Client: The target is a MerR family transcriptional regulator from Bacillus, possibly just one domain of it, and the binder is a 72-residue minibinder.
Target sequence: MKEELTTGRVAKMMGISVRTLRYYDQIGLLKPSTTLSNGRRQYSKEDMLELEKIMILKSAQFSLEHIKTLRYQLDTINIIEMHKRRLNSEIEQLTKSLQHTNTLLNMYQIEGSLS
Starting binder sequence: SEAEAILRSLIDMLRENARIMKRQGATREEKERVVRQFRGVLEHIIAELGGDEALARRFREEFERIEAEMFQ

Predicted structure:
């Protein structure tokens, strides 16, 4: 089996609706690499990378029309790697925040035990 | 304008990435690669959608400030 995914599987993996994927196909923003004779869409790994780039750019406030125009000017791997750096930064900040919260809880528990 | 909205989004994305790269100790080569990509996109947008020299100058200057901060 080739590494192609159905619309439903892609939607679940990427956290978006099937309707969104159909709309992206309709407006020419992301077309599945294969459409079967029964009309079922199949997405390749390359399509998945392009979808990830689209979602990243959308979260950065680019309109869908602008993404459609600019997608060939923005290297897919570079954009995904930038997003990975951003996610790692968020993990680091959340980890520090959790450590601080635990420190405060420990201080509160110690004071309560001494009362 | 459309060009202004795109340029604002691009600059905001660069600024956020620049802050993260500086905090994480990115290499000079990694910073140069990001700057090259974003400069190319900036100039593409200006050439294709711009036509307002004041707008182009404003966003180029903002880009240059971010670049300078990345390498200081």
């Amino acid at each position: 089996m080739k590494e192609e995914l159905t619309t439903g599987r892609v939607a679940k993996m990427m956290g978006i609706s099937v309707r969104t994927l159909r709309y992206y196909d309709q407006i020419g923003l992301l077309k599945p690499s294969t459409t079967l004779s029964n009309g079922r869409r199949q997405y390749s790994k390359e399509d998945m990378l392009e979808l990830e780039k689209i979602m990243i750019l959308k979260s950065a406030q680019f309109s869908l029309e602008h993404i459609k125009t600019l997608r060939y000017q923005l290297d897919t791997i570079n954009i995904i790697e930038m997003h990975k750096r951003r996610l790692n930064s968020e993990i680091e900040q959340l980890t520090k925040s959790l450590q601080h919260t635990n420190t405060l809880l420990n201080m509160y528990q110690i004071e309560g035990s001494l009362s | 304008s459309e060009a202004e909205a795109i340029l604002r989004s691009l600059i905001d994305m660069l600024r956020e990435n620049a802050r993260i790269m500086k905090r994480q100790g990115a290499t000079r080569e990694e910073k140069e690669r990001v700057v090259r990509q974003f400069r190319g996109v900036l100039e593409h947008i200006i050439a294709e959608l711009g036509g307002d020299e004041a707008l182009a100058r404003r966003f180029r200057e903002e880009f240059e400030r971010i670049e300078a901060e990345m390498f200081q």
Structures and effects on binding alike are computed here; none has been measured in an experiment.

Client: The first trial pairs two mutations on the binder, A5S on helix 1 and H44Y on helix 2. What do they do?

Consultant: Together, A5S and H44Y are predicted to boost binding, so both are carried forward. In the starting design, H44 rests against the target's Q73, while A5 has no steady partner. Y44 keeps Q73 and adds the target's L70; S5 only grazes H66. A larger aromatic ring covering more of the nonpolar L70 is a plausible reason, but the mutations arrive together, so neither can be given the credit.

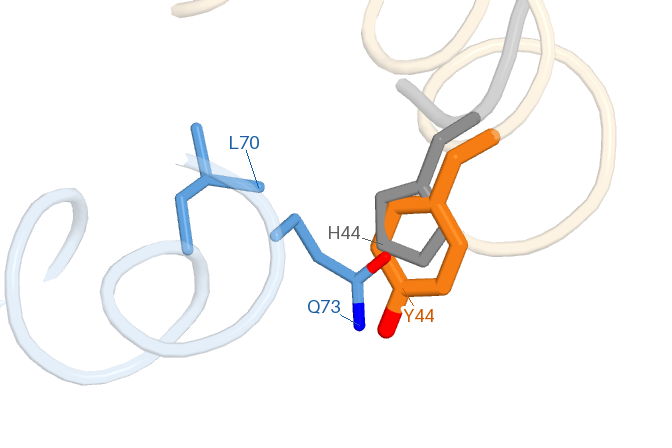
H44Y in close-up, with the old side chain in gray, the new one in orange and the target's L70 and Q73 in blue. In every panel, a dashed line is a polar contact in that particular model; the text follows the consensus of the predictions, so the two can differ.

Client: Next is L49I, further along helix 2. It swaps one greasy side chain for another of the same size. Does binding notice?

Consultant: It does: L49I is predicted to diminish binding severely, and L49 stays. L49 makes only a slight contact with the target's T69, and with I49 the model no longer places the binder with confidence, so there are no new contacts to compare. Isoleucine branches closer to the backbone than leucine, so shape may matter here, though so light a contact doesn't explain so large a loss.

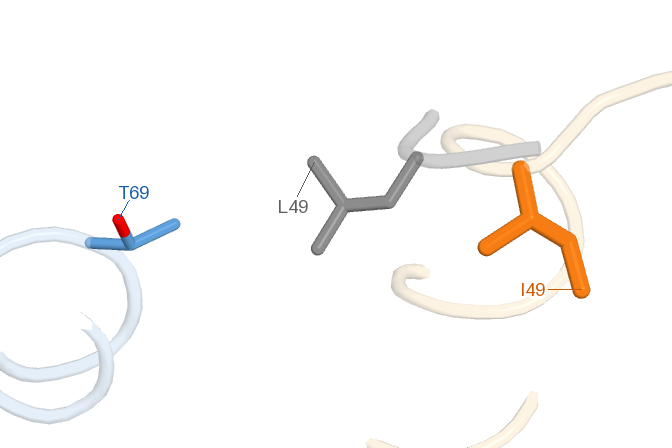
L49I laid onto the earlier design's pose, with the target's T69.

Client: Trial 3 combines Q37H and L49V, both on helix 2. How does that pair fare?

Consultant: A large drop in binding is predicted for Q37H with L49V, and neither is kept. Before the change, Q37 lightly touches the target's L74, D75, N78 and I79, and L49 grazes T69. Afterwards no reliable placement remains. Valine is smaller than leucine and also branched near the backbone, so L49V may be a problem as L49I was, but this trial alone can't separate the two mutations.

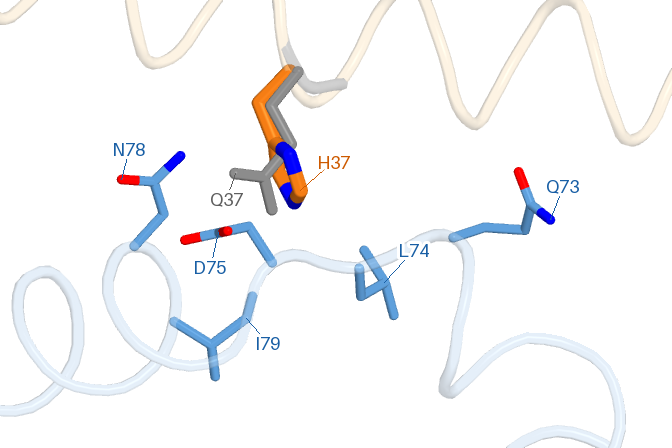
Q37H laid onto the earlier design's pose, with the target's Q73, L74, D75, N78 and I79.

Client: Now M13F, in the middle of helix 1. A flexible side chain gives way to a rigid aromatic one. What follows?

Consultant: M13F is predicted to boost binding and becomes part of the best design so far. M13 sits against the target's L57, A60 and M82. F13 keeps L57 and A60, gives up M82, and reaches I56, F62 and I79. The likely reason is that a bulky nonpolar ring suits this greasy patch. Elsewhere, V34 gains M82 and F38 gains L74, while Y44 loses L70.

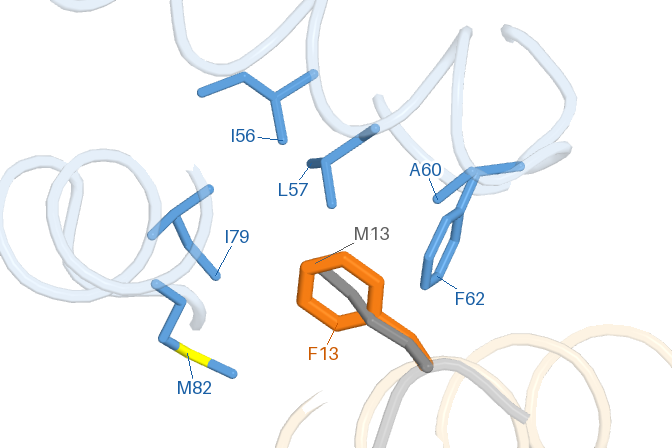
M13F in close-up, with the target's I56, L57, A60, F62, I79 and M82.

Client: Trial 5 joins Q24N, near the end of helix 1, with Q37M on helix 2. Do they help?

Consultant: No. Q24N and Q37M together are predicted to diminish binding by a wide margin, and both are dropped. Q24 hydrogen-bonds to the target's R85, through both its backbone and its side chain; Q37 hydrogen-bonds to the backbone of D75 and lies against D75 and N78. The altered binder has no dependable position on the target. Asparagine is shorter than glutamine, and methionine is a poor hydrogen-bonding partner, so either change could hurt; the trial doesn't say which does.

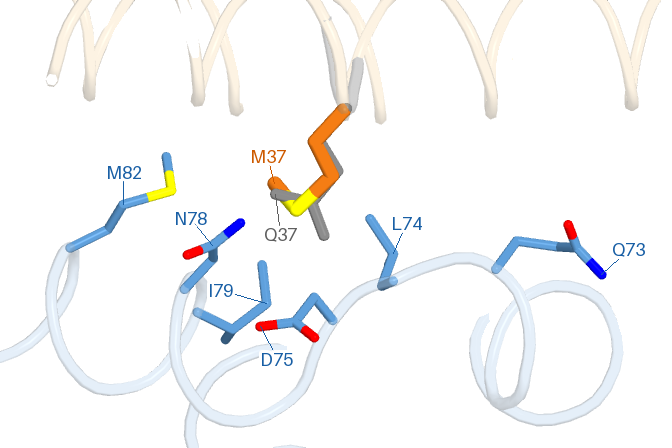
Q37M laid onto the earlier design's pose, with the target's Q73, L74, D75, N78, I79 and M82.

Client: What if Y44 is cut down to valine, as Y44V?

Consultant: Binding is predicted to diminish with Y44V, so the tyrosine stays. Y44 packs against the target's Q73, whereas V44 only brushes it. Valine is much smaller and has no ring, which probably accounts for the lost contact. Nearby, V41 also loses L74, and Q37 trades its hydrogen bond to D75's backbone for one to N78.

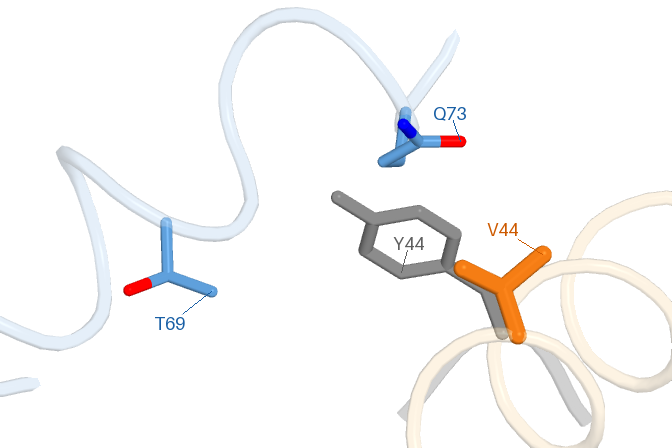
Y44V in close-up, with the target's T69 and Q73.

Client: Back to position 13 with F13I. The side chain remains nonpolar but loses its ring. Is that enough?

Consultant: It isn't, since F13I is predicted to diminish binding sharply, and F13 is retained. F13 covers the target's I56, L57, A60, F62 and I79; with I13 the model can't settle on a trustworthy arrangement. Isoleucine is shorter than either phenylalanine or the original methionine, so reach may matter here as well as greasiness.

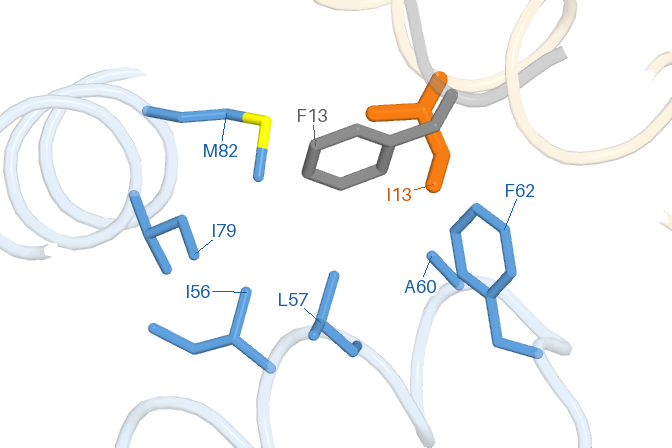
F13I in close-up, with the target's I56, L57, A60, F62, I79 and M82.

Client: And F13D, which puts a negative charge at the same place?

Consultant: F13D, too, is predicted to diminish binding greatly, and it is rejected. The same five target residues surround F13 beforehand, and the aspartate version has no reliable pose from which to read replacements. A small charged side chain is a poor match for a mostly nonpolar patch, which is the probable reason.

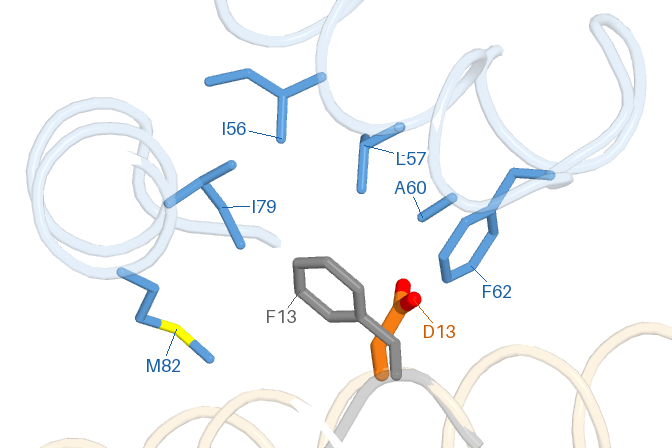
F13D laid onto the earlier design's pose, with the target's I56, L57, A60, F62, I79 and M82.

Client: Trial 9 is L10G on helix 1, which removes the side chain altogether. What does that cost?

Consultant: L10G is predicted to diminish binding, though not among the steepest losses, and L10 remains. Both L10 and G10 touch the target's F62 only lightly. The visible changes lie elsewhere: F13 loses L57, while Q24 packs against R85. Glycine makes a helix more flexible, so a less steady helix 1 is one possible explanation.

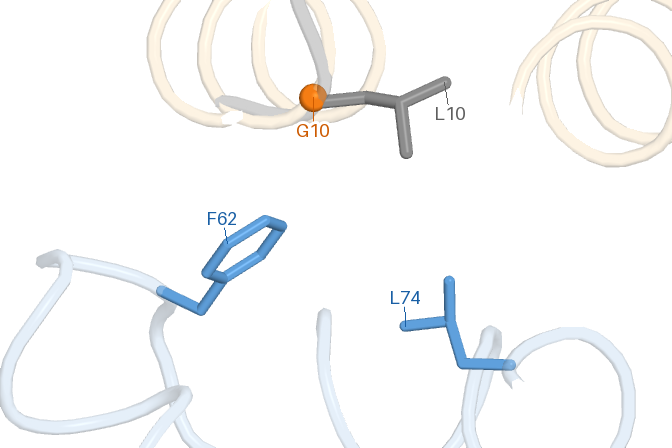
L10G in close-up, with the target's F62 and L74.

Client: A26S is a tiny change in the loop after helix 1. Can it matter?

Consultant: By prediction it matters a lot: A26S is expected to diminish binding strongly, and A26 is kept. Residue 26 grazes the target's R85 both before and after. Q24, however, loses its hydrogen bonds to R85, and F13 loses L57, while V41 gains L70. Those losses fit a weaker interface, but the contacts don't show why one added hydroxyl would cause them.

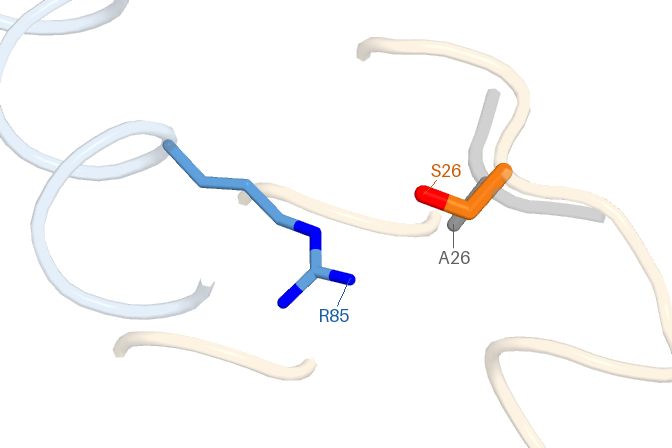
A26S in close-up, with the target's R85.

Client: Trial 11 brings Q24M on helix 1 and F38Q on helix 2. One residue becomes less polar, the other more so. What happens?

Consultant: The pair Q24M and F38Q is predicted to diminish binding heavily, and neither goes forward. Q24 hydrogen-bonds to the target's R85, and F38 packs against L74 and M82. With both altered, the predicted complex loses any clear placement. Methionine gives up glutamine's polar group, and glutamine gives up phenylalanine's nonpolar ring, so each swap looks unfavorable, but their shares can't be separated.

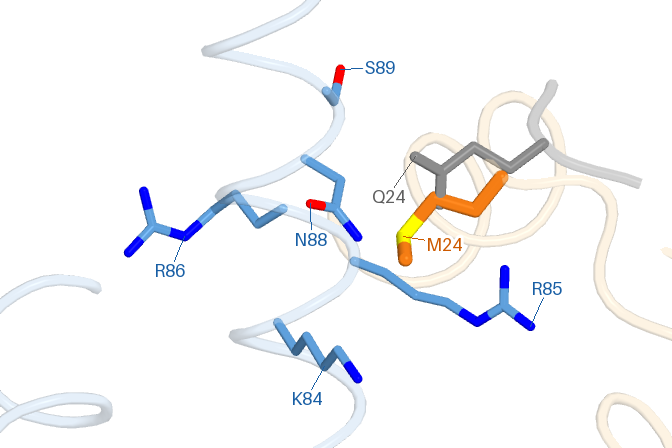
Q24M laid onto the earlier design's pose, with the target's K84, R85, R86, N88 and S89.

Client: Now two charges at once: I6R on helix 1 and A26E in the loop. Does the target accept them?

Consultant: Not according to the model: I6R with A26E is predicted to diminish binding by a large amount, and the best design so far is unchanged. I6 packs against the target's H66, T69 and L70, and A26 lightly touches R85. No convincing arrangement survives the double change. Arginine's charge may sit badly beside L70, but A26E could also be to blame.

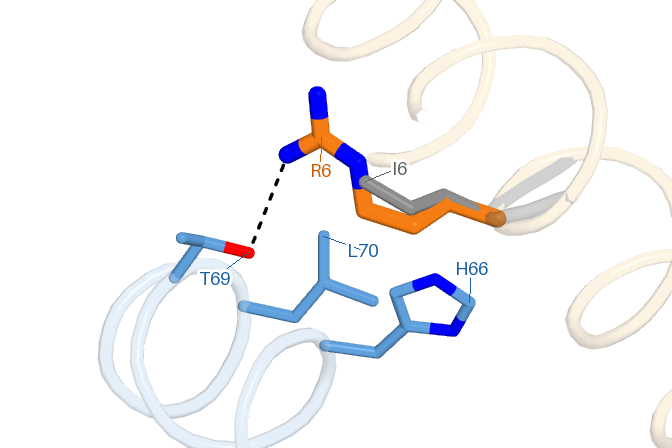
I6R in close-up, with the target's H66, T69 and L70.

Client: Trial 13 pairs I20Y on helix 1 with Y44E on helix 2. What is the effect?

Consultant: I20Y and Y44E together are predicted to diminish binding markedly, and both are discarded. Locally little is lost: Y20 keeps the target's R85 and R86 and adds S89, and E44 still packs on Q73. Farther off, F13 loses L57, R23 loses its hydrogen bond to S89, and Q24 loses one to R85. The binder's E30 also comes near the target's E81, and like charges repel. None of this assigns the blame to one mutation.

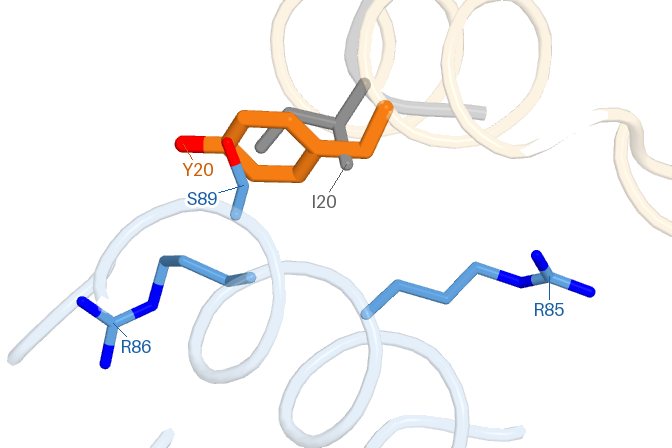
I20Y in close-up, with the target's R85, R86 and S89.

Client: I6R can also be tried alone, with A26 left in place. What then?

Consultant: I6R by itself is predicted to diminish binding severely, so it is harmful without A26E, and I6 stays. I6 packs on the target's H66, T69 and L70; R6 keeps only H66. Replacing a compact nonpolar side chain with a long charged one probably spoils the fit against L70. Q37 also loses its hydrogen bond to D75's backbone.

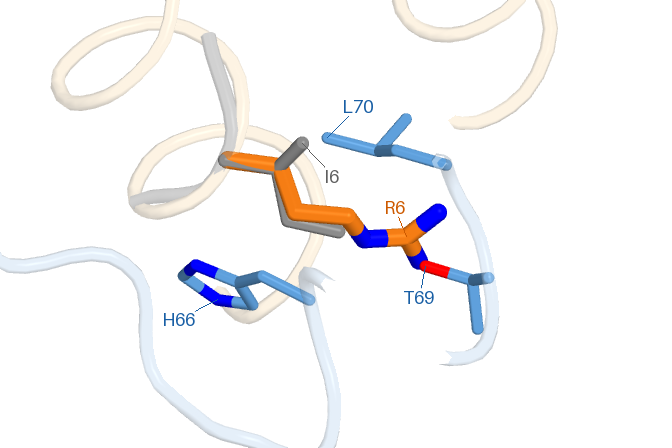
I6R alone in close-up, with the target's H66, T69 and L70.

Client: Trial 15 takes Q37H on its own, with L49 untouched. How does it compare?

Consultant: Alone, Q37H is predicted to boost binding, and it joins the best design so far. Q37 packs on the target's D75 and N78 and hydrogen-bonds to D75's backbone. H37 keeps all of that and adds L74, perhaps because its ring offers a flat surface while remaining polar. There are costs elsewhere: Q24 loses a hydrogen bond to R85, R33 loses N78, and V34 loses M82. The result also points to L49V as the likelier culprit in trial 3, although the rest of the binder differed then.

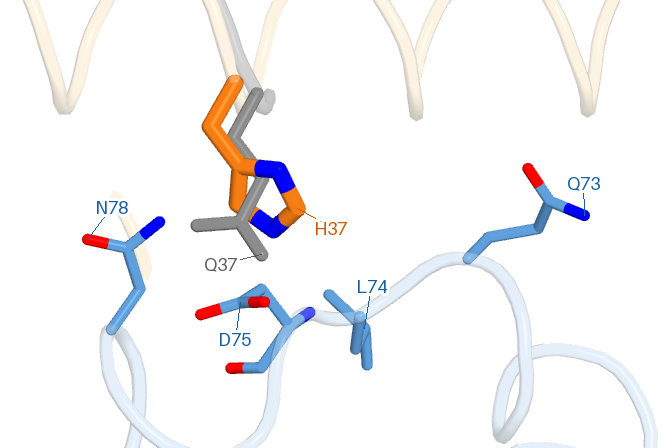
Q37H in close-up, with the target's Q73, L74, D75 and N78.

Client: Next comes I45E on helix 2, a nonpolar residue turned acidic. Does it pay?

Consultant: I45E is predicted to diminish binding, and I45 is kept. I45 packs on the target's L70. E45 still does so and even gains a hydrogen bond to Q73, so the local contacts look no poorer. A likely cost is placing a charge against nonpolar L70. S9 also loses its hydrogen bond to H66.

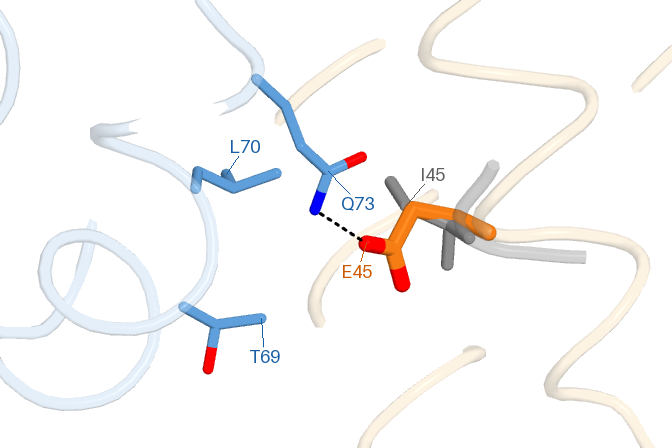
I45E in close-up, with the target's T69, L70 and Q73.

Client: And L10E, which puts an acidic side chain at position 10?

Consultant: A steep fall in binding is predicted for L10E, and L10 stays. It touches the target's F62 and L74 only lightly, yet the glutamate version can't be positioned with confidence. A charge facing two nonpolar residues is a reasonable explanation.

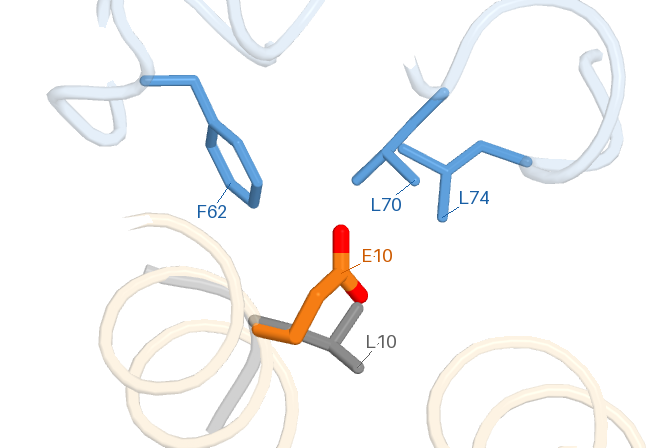
L10E laid onto the earlier design's pose, with the target's F62, L70 and L74.

Client: Trial 18 is S9D, also on helix 1. Does a charge matter here?

Consultant: Hardly: S9D is predicted to leave binding about the same, and S9 is retained. D9 packs on the target's F62 and hydrogen-bonds to H66, just as S9 does. Both side chains are small and polar, which probably explains the tolerance.

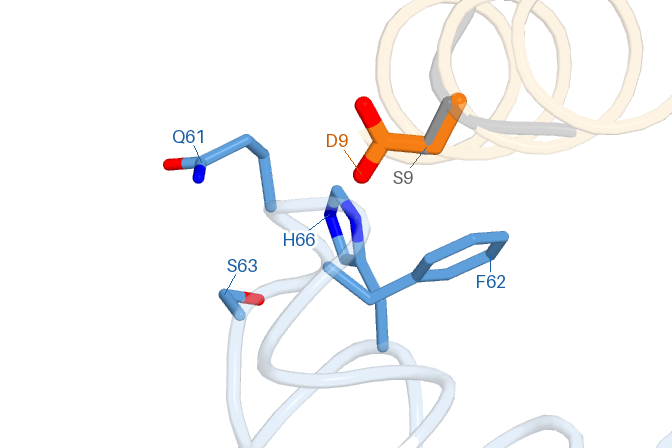
S9D in close-up, with the target's Q61, F62, S63 and H66.

Client: Last is V41L on helix 2, which adds a little nonpolar bulk. Is more better?

Consultant: Not here: V41L is predicted to diminish binding considerably, and V41 stays. V41 and L41 alike pack on the target's Q73 and L74. F38 loses L74, while Q24 gains a hydrogen bond to R85. The larger side chain may crowd its surroundings, but the contacts don't account for so large a drop.

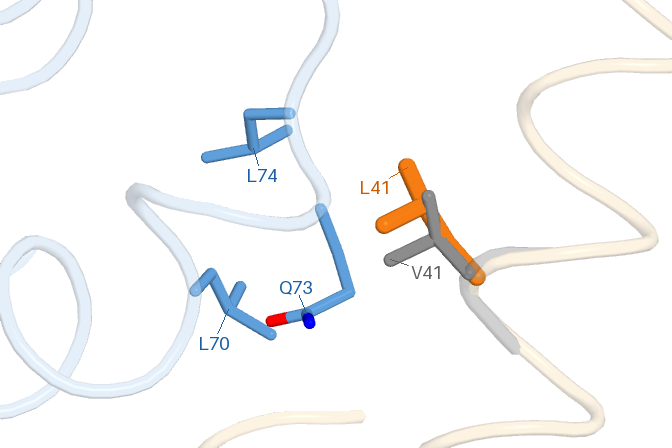
V41L in close-up, with the target's L70, Q73 and L74.

Client: Which design is the overall best, then?

Consultant: It is the design from trial 15, carrying A5S, M13F, Q37H and H44Y. It is predicted to bind far better than the starting design.
Final binder sequence: SEAESILRSLIDFLRENARIMKRQGATREEKERVVRHFRGVLEYIIAELGGDEALARRFREEFERIEAEMFQ

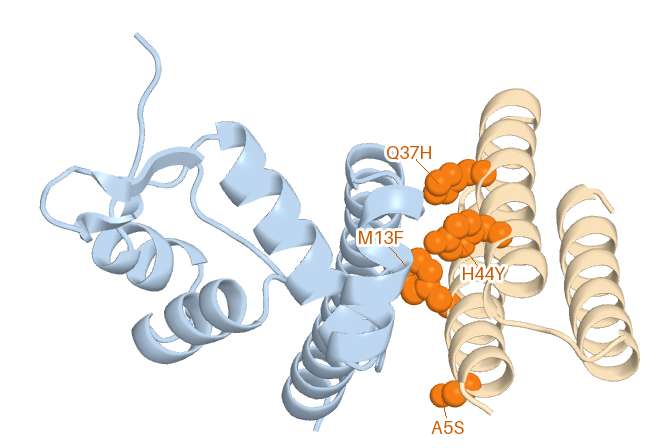
The whole final complex, with the target in pale blue, the binder in pale orange and the side chains that differ from the start as orange spheres.

Client: What does this target want from a binder?

Consultant: The predictions favor a large, nonpolar side chain at position 13, against the target's L57, A60, F62, I79 and M82. Phenylalanine does best, methionine is weaker, and isoleucine and aspartate fare badly. Position 6 wants to stay nonpolar against H66, T69 and L70, since arginine fails even alone. Position 45 also favors isoleucine over glutamate beside L70.

On helix 2, position 37 favors a side chain that can both hydrogen-bond to D75's backbone and pack on L74, D75 and N78, as histidine does. Position 44 favors tyrosine over valine against L70 and Q73; its advantage over histidine is less certain, because A5S came with it. At position 9, a small polar residue beside F62 and H66 is enough, charged or not.

Light contact is no license to change a residue. L10, A26 and L49 barely meet the target, yet every replacement tried alone there is predicted to hurt. V41 is similarly sensitive to added size. Q24, F38 and I20 changed only alongside other residues, so keeping them is prudent rather than proven. The final model also shows E30 in a salt bridge with R85 and R23 hydrogen-bonded to S89, but neither was varied.

Above all, avoid putting charge against the nonpolar patches around F62, L70 and L74, and don't assume that a greasy replacement will fit just because the original was greasy.